The starting design was an antibody Fv directed at a polymerase nucleotidyl transferase domain-containing protein from Desulfoferula mesophilus. All structures and outcomes here were predicted computationally, and none was tested by experiment.

Target sequence, possibly one domain of the protein: MLESHQVVRASVFGSLARGEESPESDVDLLVDFGPNRKSLFDLQDLQDDLERVLARKVDLVLFNSIKPRLKPKILAEQIPVL

Starting design: VH: QVQLVQSGAEVKKPGSSVKVSCKASGGSIKSHHISWVRQAPGQGLEWMGWILSILRIRNYAQKFQGRVIITADESSNTAYMELNSLKSEDTAVYYCAKDNFPIFLFLMTGEDDDEEIWGQGTMVTVSS VL: DIVLTQTPLSLPVSLGDQASISCRSSQSLVDSKGNNLLHWYLQKPGQSPKLLIYKASNRASGVPDRFSGSGSGTDFTLKISRVEAEDLGVYFCSQDYDRQPITFGAGTKLELK

A model of the two together, with the target as the first chain:
Amino acid sequence: MLESHQVVRASVFGSLARGEESPESDVDLLVDFGPNRKSLFDLQDLQDDLERVLARKVDLVLFNSIKPRLKPKILAEQIPVL
Amino acid sequence: QVQLVQSGAEVKKPGSSVKVSCKASGGSIKSHHISWVRQAPGQGLEWMGWILSILRIRNYAQKFQGRVIITADESSNTAYMELNSLKSEDTAVYYCAKDNFPIFLFLMTGEDDDEEIWGQGTMVTVSS
Amino acid sequence: DIVLTQTPLSLPVSLGDQASISCRSSQSLVDSKGNNLLHWYLQKPGQSPKLLIYKASNRASGVPDRFSGSGSGTDFTLKISRVEAEDLGVYFCSQDYDRQPITFGAGTKLELK
Repeated sequence: MLESHQVVRASVFGSLARGEESPESDVDLLVDFGPNRKSLFDLQDLQDDLERVLARKVDLVLFNSIKPRLKPKILAEQIPVL
Repeated sequence: QVQLVQSGAEVKKPGSSVKVSCKASGGSIKSHHISWVRQAPGQGLEWMGWILSILRIRNYAQKFQGRVIITADESSNTAYMELNSLKSEDTAVYYCAKDNFPIFLFLMTGEDDDEEIWGQGTMVTVSS
Repeated sequence: DIVLTQTPLSLPVSLGDQASISCRSSQSLVDSKGNNLLHWYLQKPGQSPKLLIYKASNRASGVPDRFSGSGSGTDFTLKISRVEAEDLGVYFCSQDYDRQPITFGAGTKLELK
């Protein structure tokens, strides 16, 4: 069985990236699909799959959708994972 | 083929700690869940927790919360399980296992079958 | 915690017999995509467990055709069509539907009469 979300770049940010995680910490994840066009339903599918596999809440954010006010902080703390 | 080789048997006194290593060869451990499972003599299997180091997360069974620390060292491709405040009830064989559904299947194209692989087990005996 | 109840706990057989082992879950193991998150392992004496069947019915790599898994929801069965000497050992079912904690059945010892 092959499932493809076509993520080309991913990074952790937030408490996990700062080393401040707790057992209940959400996973804050930045993703980029590159040239692959993806719908909001595709994003929800990825989030649902990740939450099942990681056994915790996942906050999924596109690189190009970071709120401008938060962008410098998030990009400075991010840790690439893909 | 990925293989997991664990550190050797240990004899410990109550109240002490043990740290068991699980070294992988033939593939990286950072993108897979590495679980720790123990088996007391003549008993069934008991899951202790897992680590997924590429996302820097760990999950521990409630029973072991506060006593177990699961870590990974990417440079040596080795996972560790440390169990503190040992009691005689902690006497068991401790296994590490790499699951067969890597996170990359959910981030990239589906990949393939990484077979689930278990280490050979590490006997830890806790006696006074 | 999700409790898995295996029956029987001991299953004496002769070589060539068909064997059937049941695993019942305290709650449904079906995820939102229809997967049954119930797996079967064999542990031979002195060895670590080895995965036989994953997601209720899929044989792991290298597992012979005489092993088959079936069932859904809360009731699952592992069958061995013709028992061979290498099949003797303890069989465990396992669930990872709830990964806090992952749980196992108590085991079924398949042994010669």

Binder residues are marked HC (heavy chain) or LC (light chain) and numbered sequentially along each chain, without an antibody numbering scheme.

The heavy chain made most of the interface. In CDR-H2, HC Trp50, Ile54, Leu55 and Ile57 covered a hydrophobic patch around target Leu16, Leu54 and Val81. CDR-H3 lay against target Val7, Leu50 and Leu82, and HC His33 hydrogen-bonded to the backbone of target Val53. The light chain added salt bridges from LC Asp31 to target Arg52 and from LC Lys33 to target Asp49. This design was the first running best.

## Candidate 1

HC Arg56Ser + HC Leu105Phe was predicted to impair binding and was dropped. HC Arg56 had grazed target Leu16, Ala17, Glu21 and Ile79, while HC Leu105 had no stable contact. The candidate could not be placed reliably, and these faint contacts did not explain the loss.

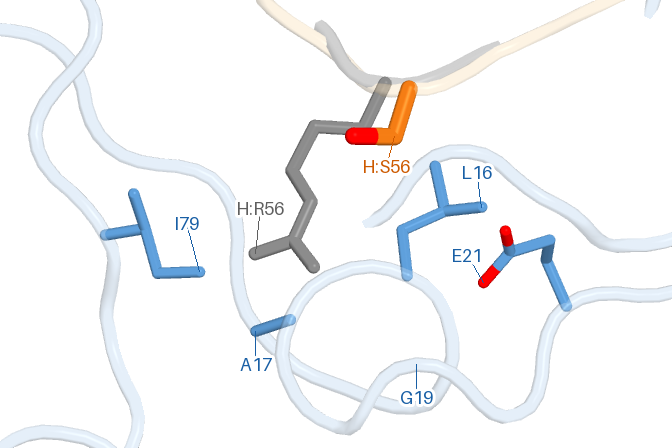
HC Arg56Ser on the earlier pose near target Leu16, Ala17, Glu21 and Ile79, with the old side chain gray, the new one orange and target residues blue. Dashes in these pictures mark polar contacts in a single prediction; the text goes by what most predictions agree on, which may be fewer bonds.

## Candidate 2

HC Leu52Asp + HC Leu55Asn was predicted to impair binding severely. HC Leu55 had rested on target Leu54 and Val81, and HC Leu52 had just reached target Leu54. No dependable pose emerged, probably because charged and polar groups are costly to bury against a hydrophobic patch.

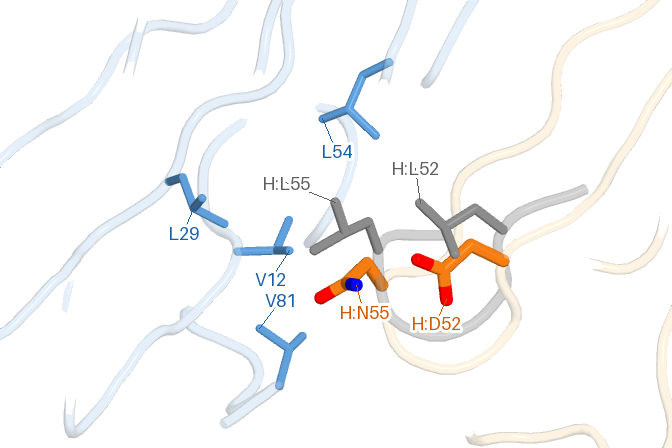
HC Leu52Asp + HC Leu55Asn on the earlier pose, near target Val12, Leu29, Leu54 and Val81.

## Candidate 3

With HC Leu107Tyr + HC Gly110Arg, predicted binding was impaired and the pose became uncertain. HC Leu107 had sat against target Val7 and Leu50, while HC Gly110 had skimmed the target's N-terminal loop. A tyrosine hydroxyl may have suited the nonpolar site poorly, although neither edit was tested alone.

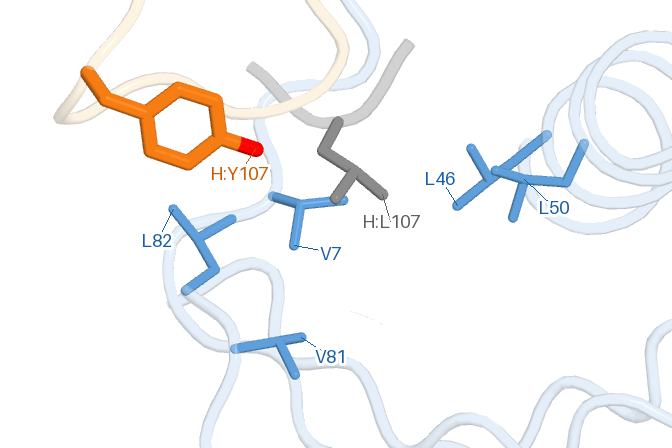
HC Leu107Tyr on the earlier pose, among target Val7, Leu46, Leu50, Val81 and Leu82.

## Candidate 4

For HC Ile54Leu + HC Ile57Gln, the prediction was greatly impaired binding. HC Ile54 had touched target Val81, and HC Ile57 had nestled among target Leu16, Val27, Leu54 and Arg56. No reliable pose was found. The polar glutamine seemed a likelier cause than the conservative leucine.

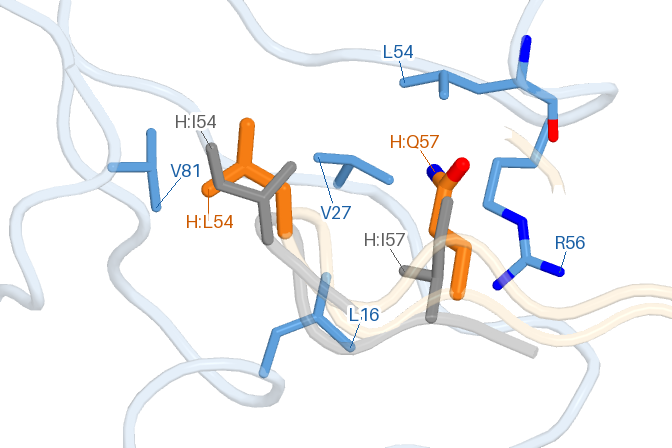
HC Ile54Leu + HC Ile57Gln on the earlier pose, near target Leu16, Val27, Leu54, Arg56 and Val81.

## Candidate 5

HC Leu55His + LC Leu37Phe was predicted to impair binding sharply, so the starting design remained the running best. HC Leu55, which covered target Leu54 and Val81, had again been replaced by something more polar, a plausible source of the loss. LC Leu37 had only brushed target Arg52. The new pose was too uncertain to interpret.

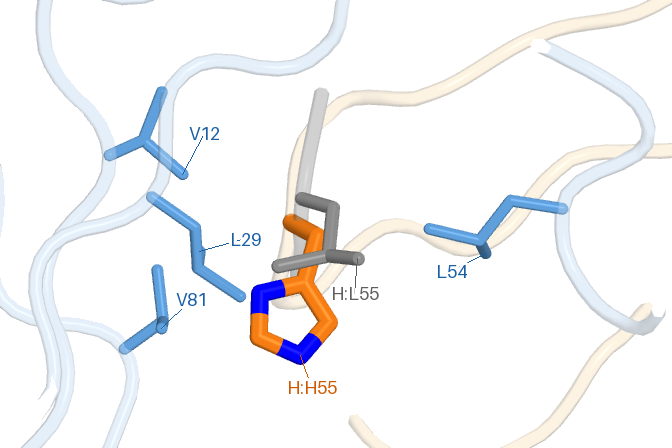
HC Leu55His on the earlier pose, beside target Val12, Leu29, Leu54 and Val81.

## Candidate 6

LC Leu37Phe + LC Tyr97Lys was predicted to improve binding and became the running best. LC Phe37 pressed against target Arg52, which the leucine had hardly reached, and LC Lys97 lightly touched it where the tyrosine had made no lasting contact. An aromatic ring offers arginine a broad face, which may have outweighed the loss of the LC Asp31 salt bridge and the approach of positively charged LC Arg99 to target Arg52. The result also pointed to the histidine as the problem in candidate 5.

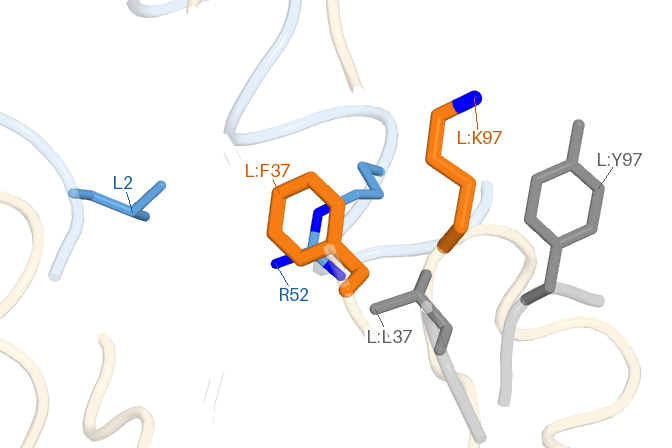
LC Leu37Phe + LC Tyr97Lys with target Leu2 and Arg52.

## Candidate 7

LC Lys33Val + LC Phe37Tyr was set aside because it was predicted to impair binding. Valine could not form the lysine's salt bridge to target Asp49, and tyrosine added a hydroxyl to the ring on target Arg52. Either could have mattered, and there was no trustworthy pose to examine.

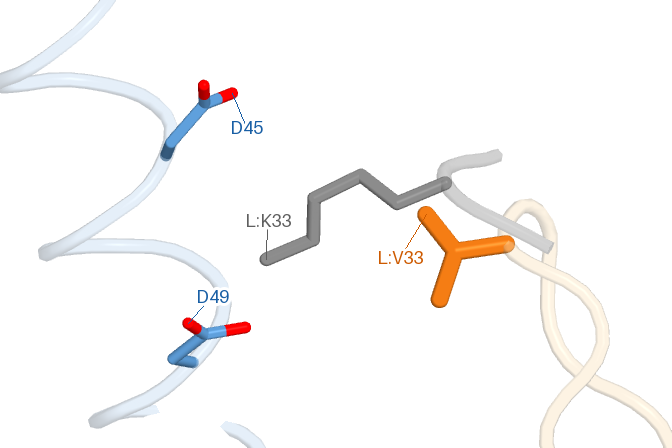
LC Lys33Val with target Asp45 and Asp49.

## Candidate 8

HC Leu107Phe + HC Asp112Asn left predicted binding about the same and was not kept. HC Phe107 preserved the backbone hydrogen bond to target Val7 and the packing against target Val7, Leu50 and Leu82, and also reached target Ala10. HC Asn112 grazed target Met1, whereas the aspartate had no stable contact. HC position 107 apparently had room for a larger nonpolar side chain.

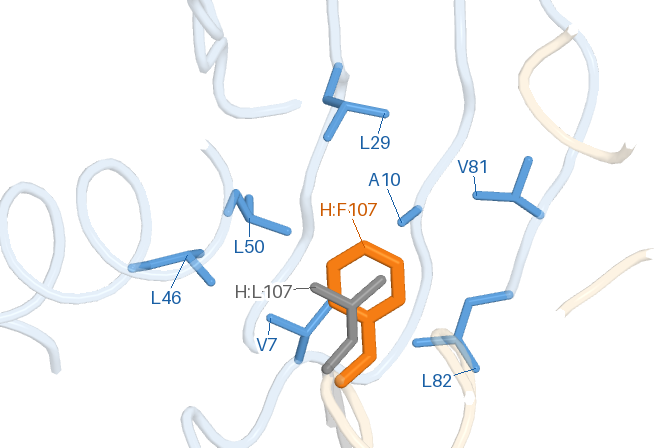
HC Leu107Phe among target Val7, Ala10, Leu50 and Leu82.

## Candidate 9

After HC Ile57Val + HC Phe106Tyr, predicted binding was essentially unchanged, and the running best stood. The shorter HC Val57 kept target Arg56 but lost target Leu16 and Leu54. HC Tyr106 gained a hydrogen bond to target Asp49 while giving up target Leu2 and His5. Gains and losses may have cancelled.

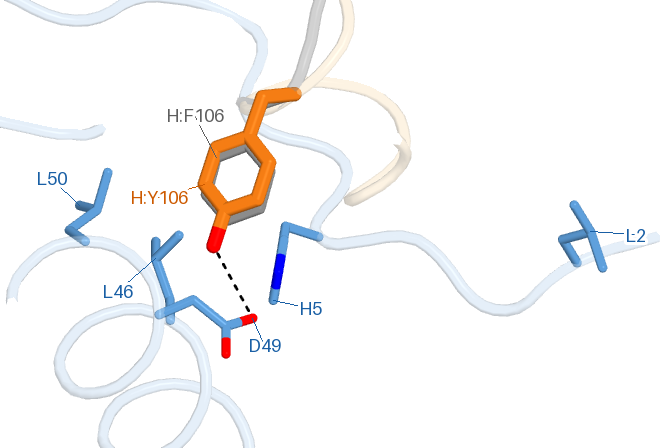
HC Phe106Tyr with target Leu2, His5, Asp49 and Leu50.

## Candidate 10

HC Pro102Asp + LC Arg99Tyr was predicted to improve binding, and both edits were carried forward. LC Arg99 had hydrogen-bonded to the backbone of target Val53 but held its positive charge near target Arg52. Tyrosine gave up that bond and stayed against target Val53, plausibly relieving repulsion. HC position 102 had no stable contact before or after, though an indirect effect was possible. Elsewhere, HC Arg58 formed a salt bridge with target Glu21, and HC Glu111 met target Leu2.

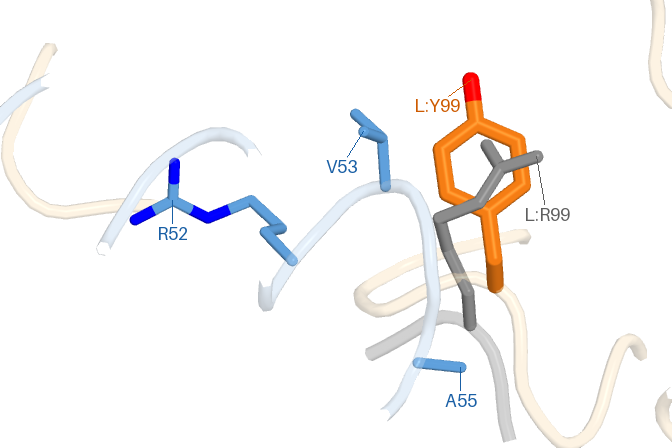
LC Arg99Tyr with target Arg52, Val53 and Ala55.

## Candidate 11

The pair HC His33Gln + LC Tyr99Gln was predicted to impair binding. HC Gln33 retained the hydrogen bond to the backbone of target Val53, but neither glutamine packed against that valine as the rings had. Covering its side chain therefore seemed to matter. HC Glu111 also left target Leu2, while HC Ile57 reached target Val27.

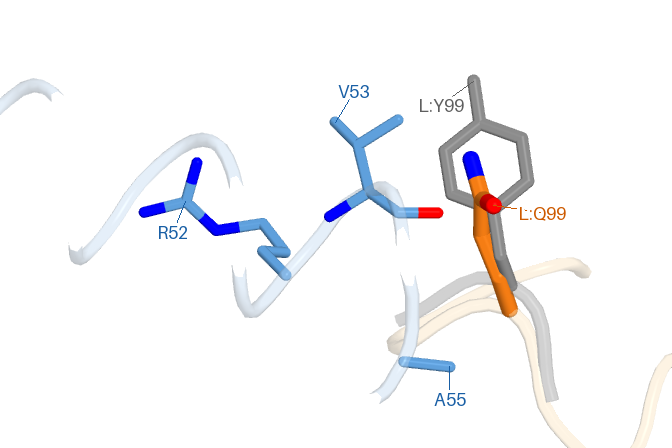
LC Tyr99Gln with target Arg52, Val53 and Ala55.

## Candidate 12

HC Leu52Phe + HC Phe101Tyr impaired predicted binding and was discarded. HC Phe52 made fuller contact with target Leu54 than the leucine had, and HC Tyr101 stayed on target Val53. Apart from HC Glu111 losing target Leu2, the contacts offered little explanation.

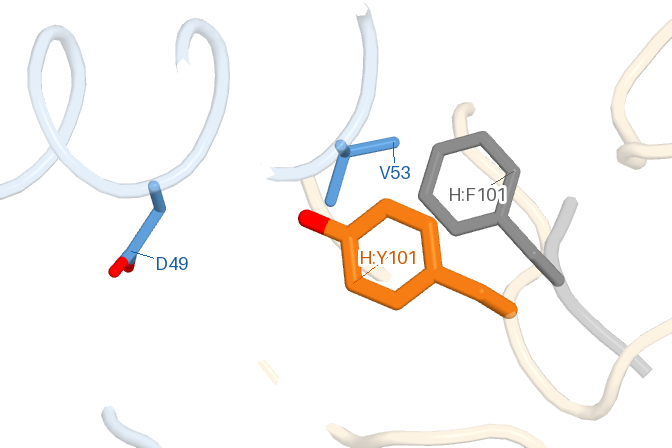
HC Phe101Tyr with target Asp49 and Val53.

## Candidate 13

HC Leu55Met + LC Tyr99Trp made no appreciable difference to predicted binding and was not adopted. HC Met55 held target Leu54 and Val81 and added target Val12, consistent with a preference for nonpolar side chains there. LC Trp99 traded target Val53 for target Glu51, Ala55, Arg56 and Lys57, hydrogen-bonding to the glutamate's backbone. The wider footprint brought no evident benefit.

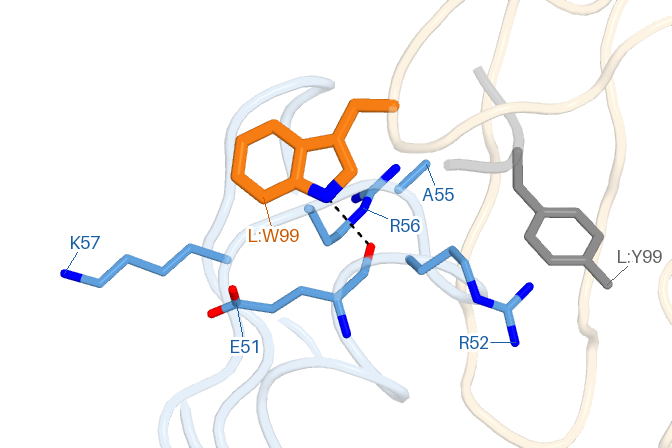
LC Tyr99Trp, with the old binder laid onto the new pose, near target Glu51, Ala55, Arg56 and Lys57.

## Candidate 14

With HC Phe106Tyr + HC Gly110Arg, predicted binding stayed about level, so the running best was retained. HC Tyr106 again hydrogen-bonded to target Asp49, and HC Arg110 formed salt bridges with target Asp45 and Asp49, beyond the glycine's reach. Losses elsewhere may have offset this: HC Leu55 left target Val81, HC Arg58 lost target Glu21, and HC Leu107 lost a backbone bond to target Gln6. Tolerance of the arginine here cast further suspicion on HC Leu107Tyr in candidate 3.

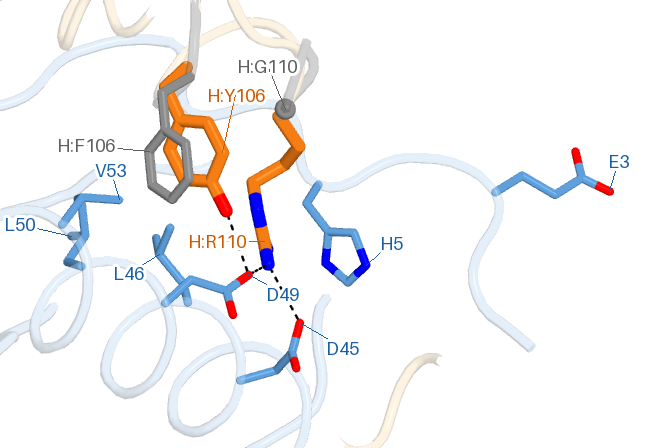
HC Phe106Tyr + HC Gly110Arg with target His5, Asp45, Leu46, Asp49 and Leu50.

## Candidate 15

HC Phe101Leu + LC Asp98Phe was predicted to impair binding. HC Leu101 still touched target Val53, and LC Phe98 leaned on target Arg52, which the aspartate had only skirted. HC Glu111 lost target Leu2. Removing a ring at one site or a negative charge at the other may have hurt, but the contacts did not settle it.

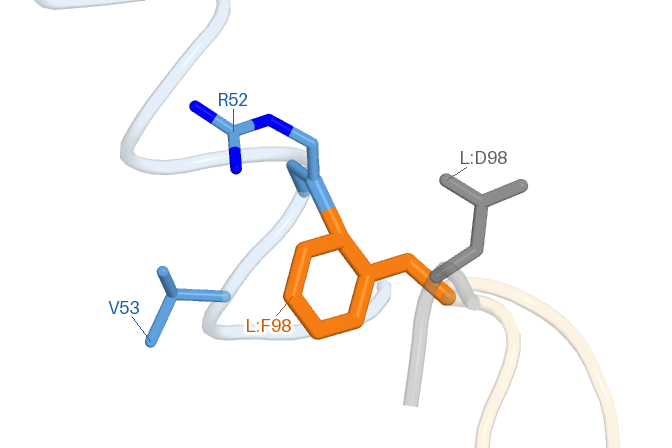
LC Asp98Phe with target Arg52 and Val53.

## Candidate 16

HC Ile103Leu + HC Gly110Asn, predicted to improve binding, became the running best. Where glycine had made only glancing contact, HC Asn110 hydrogen-bonded to target His5 and the backbone of target Glu3. HC position 103 remained at the fringe of target Leu50, so the asparagine seemed the likelier contributor, though it was not isolated. LC Asp96 regained a backbone hydrogen bond to target Arg52, while HC Arg58 lost target Glu21 and HC Glu111 lost target Leu2.

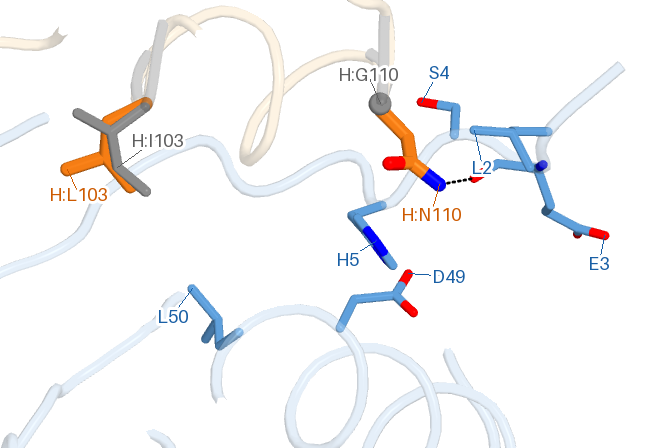
HC Ile103Leu + HC Gly110Asn with target Glu3, Ser4, His5 and Leu50.

## Candidate 17

LC Lys33Leu + LC Lys97Tyr was predicted to impair binding severely, and no credible pose was obtained. LC Lys33 had been bridging target Asp45 and Asp49, and LC Lys97, here returned to its starting tyrosine, had lightly touched target Arg52. Together with candidate 7, this suggested that the charge at LC position 33 mattered.

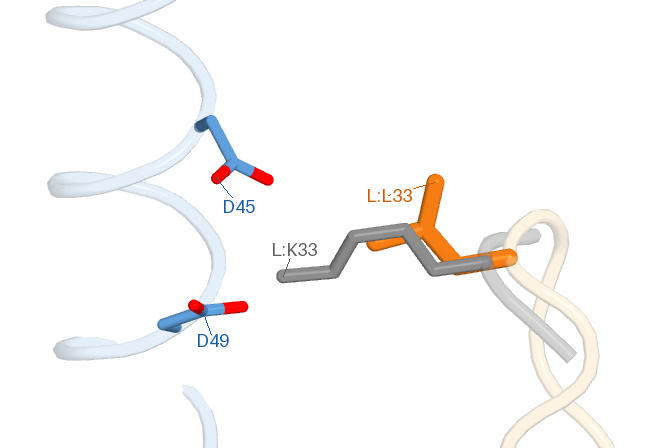
LC Lys33Leu on the earlier pose, beside target Asp45 and Asp49.

## Candidate 18

HC Phe106Leu + HC Thr109Gly was predicted to leave binding much as it was and was not carried forward. HC Leu106 kept target His5, Asp49 and Leu50, lost target Val53 and gained a backbone hydrogen bond to target His5. HC position 109 remained peripheral. Weaker engagement of the target's N-terminal loop by HC Met108 and Asn110 may have balanced the new bond.

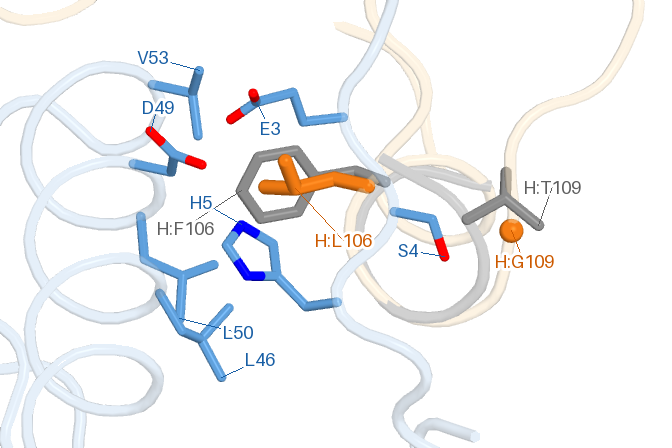
HC Phe106Leu + HC Thr109Gly with target Ser4, His5, Asp49, Leu50 and Val53.

## The overall best and its lessons

Candidate 16 was the overall best, with greatly improved predicted binding over the start. It carried HC Pro102Asp + HC Ile103Leu + HC Gly110Asn + LC Leu37Phe + LC Tyr97Lys + LC Arg99Tyr, and its interface was modelled with confidence.

Final design: VH: QVQLVQSGAEVKKPGSSVKVSCKASGGSIKSHHISWVRQAPGQGLEWMGWILSILRIRNYAQKFQGRVIITADESSNTAYMELNSLKSEDTAVYYCAKDNFDLFLFLMTNEDDDEEIWGQGTMVTVSS VL: DIVLTQTPLSLPVSLGDQASISCRSSQSLVDSKGNNFLHWYLQKPGQSPKLLIYKASNRASGVPDRFSGSGSGTDFTLKISRVEAEDLGVYFCSQDKDYQPITFGAGTKLELK

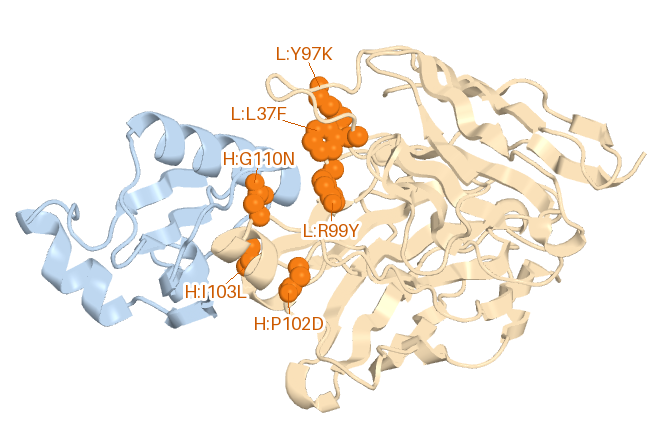
The whole final complex, with the target pale blue, the binder pale orange and side chains that differ from the start as orange spheres.

Because edits came in pairs, preferences at single positions were inferences. The predictions favored a hydrophobic center, with HC Trp50, Ile54, Leu55 and Ile57 over target Leu16, Leu54 and Val81, and HC Phe104, Phe106, Leu107 and Met108 over target Val7, Leu50 and Leu82. Nonpolar swaps at HC positions 55, 57, 106 and 107 were tolerated without a gain.

Around target Arg52 and Val53, they favored rings: HC His33, HC Phe101, LC Phe37 and LC Tyr99. Polar side chains were favored where they had partners, notably LC Lys33 facing target Asp45 and Asp49, and HC Asn110 beside target Glu3 and His5, next to the backbone bonds made by HC Leu107 and Met108.

The predictions argued against polar replacements in the hydrophobic center, especially at HC positions 55, 57 and 107, against arginine or glutamine at LC position 99, and against removing the positive charge at LC position 33.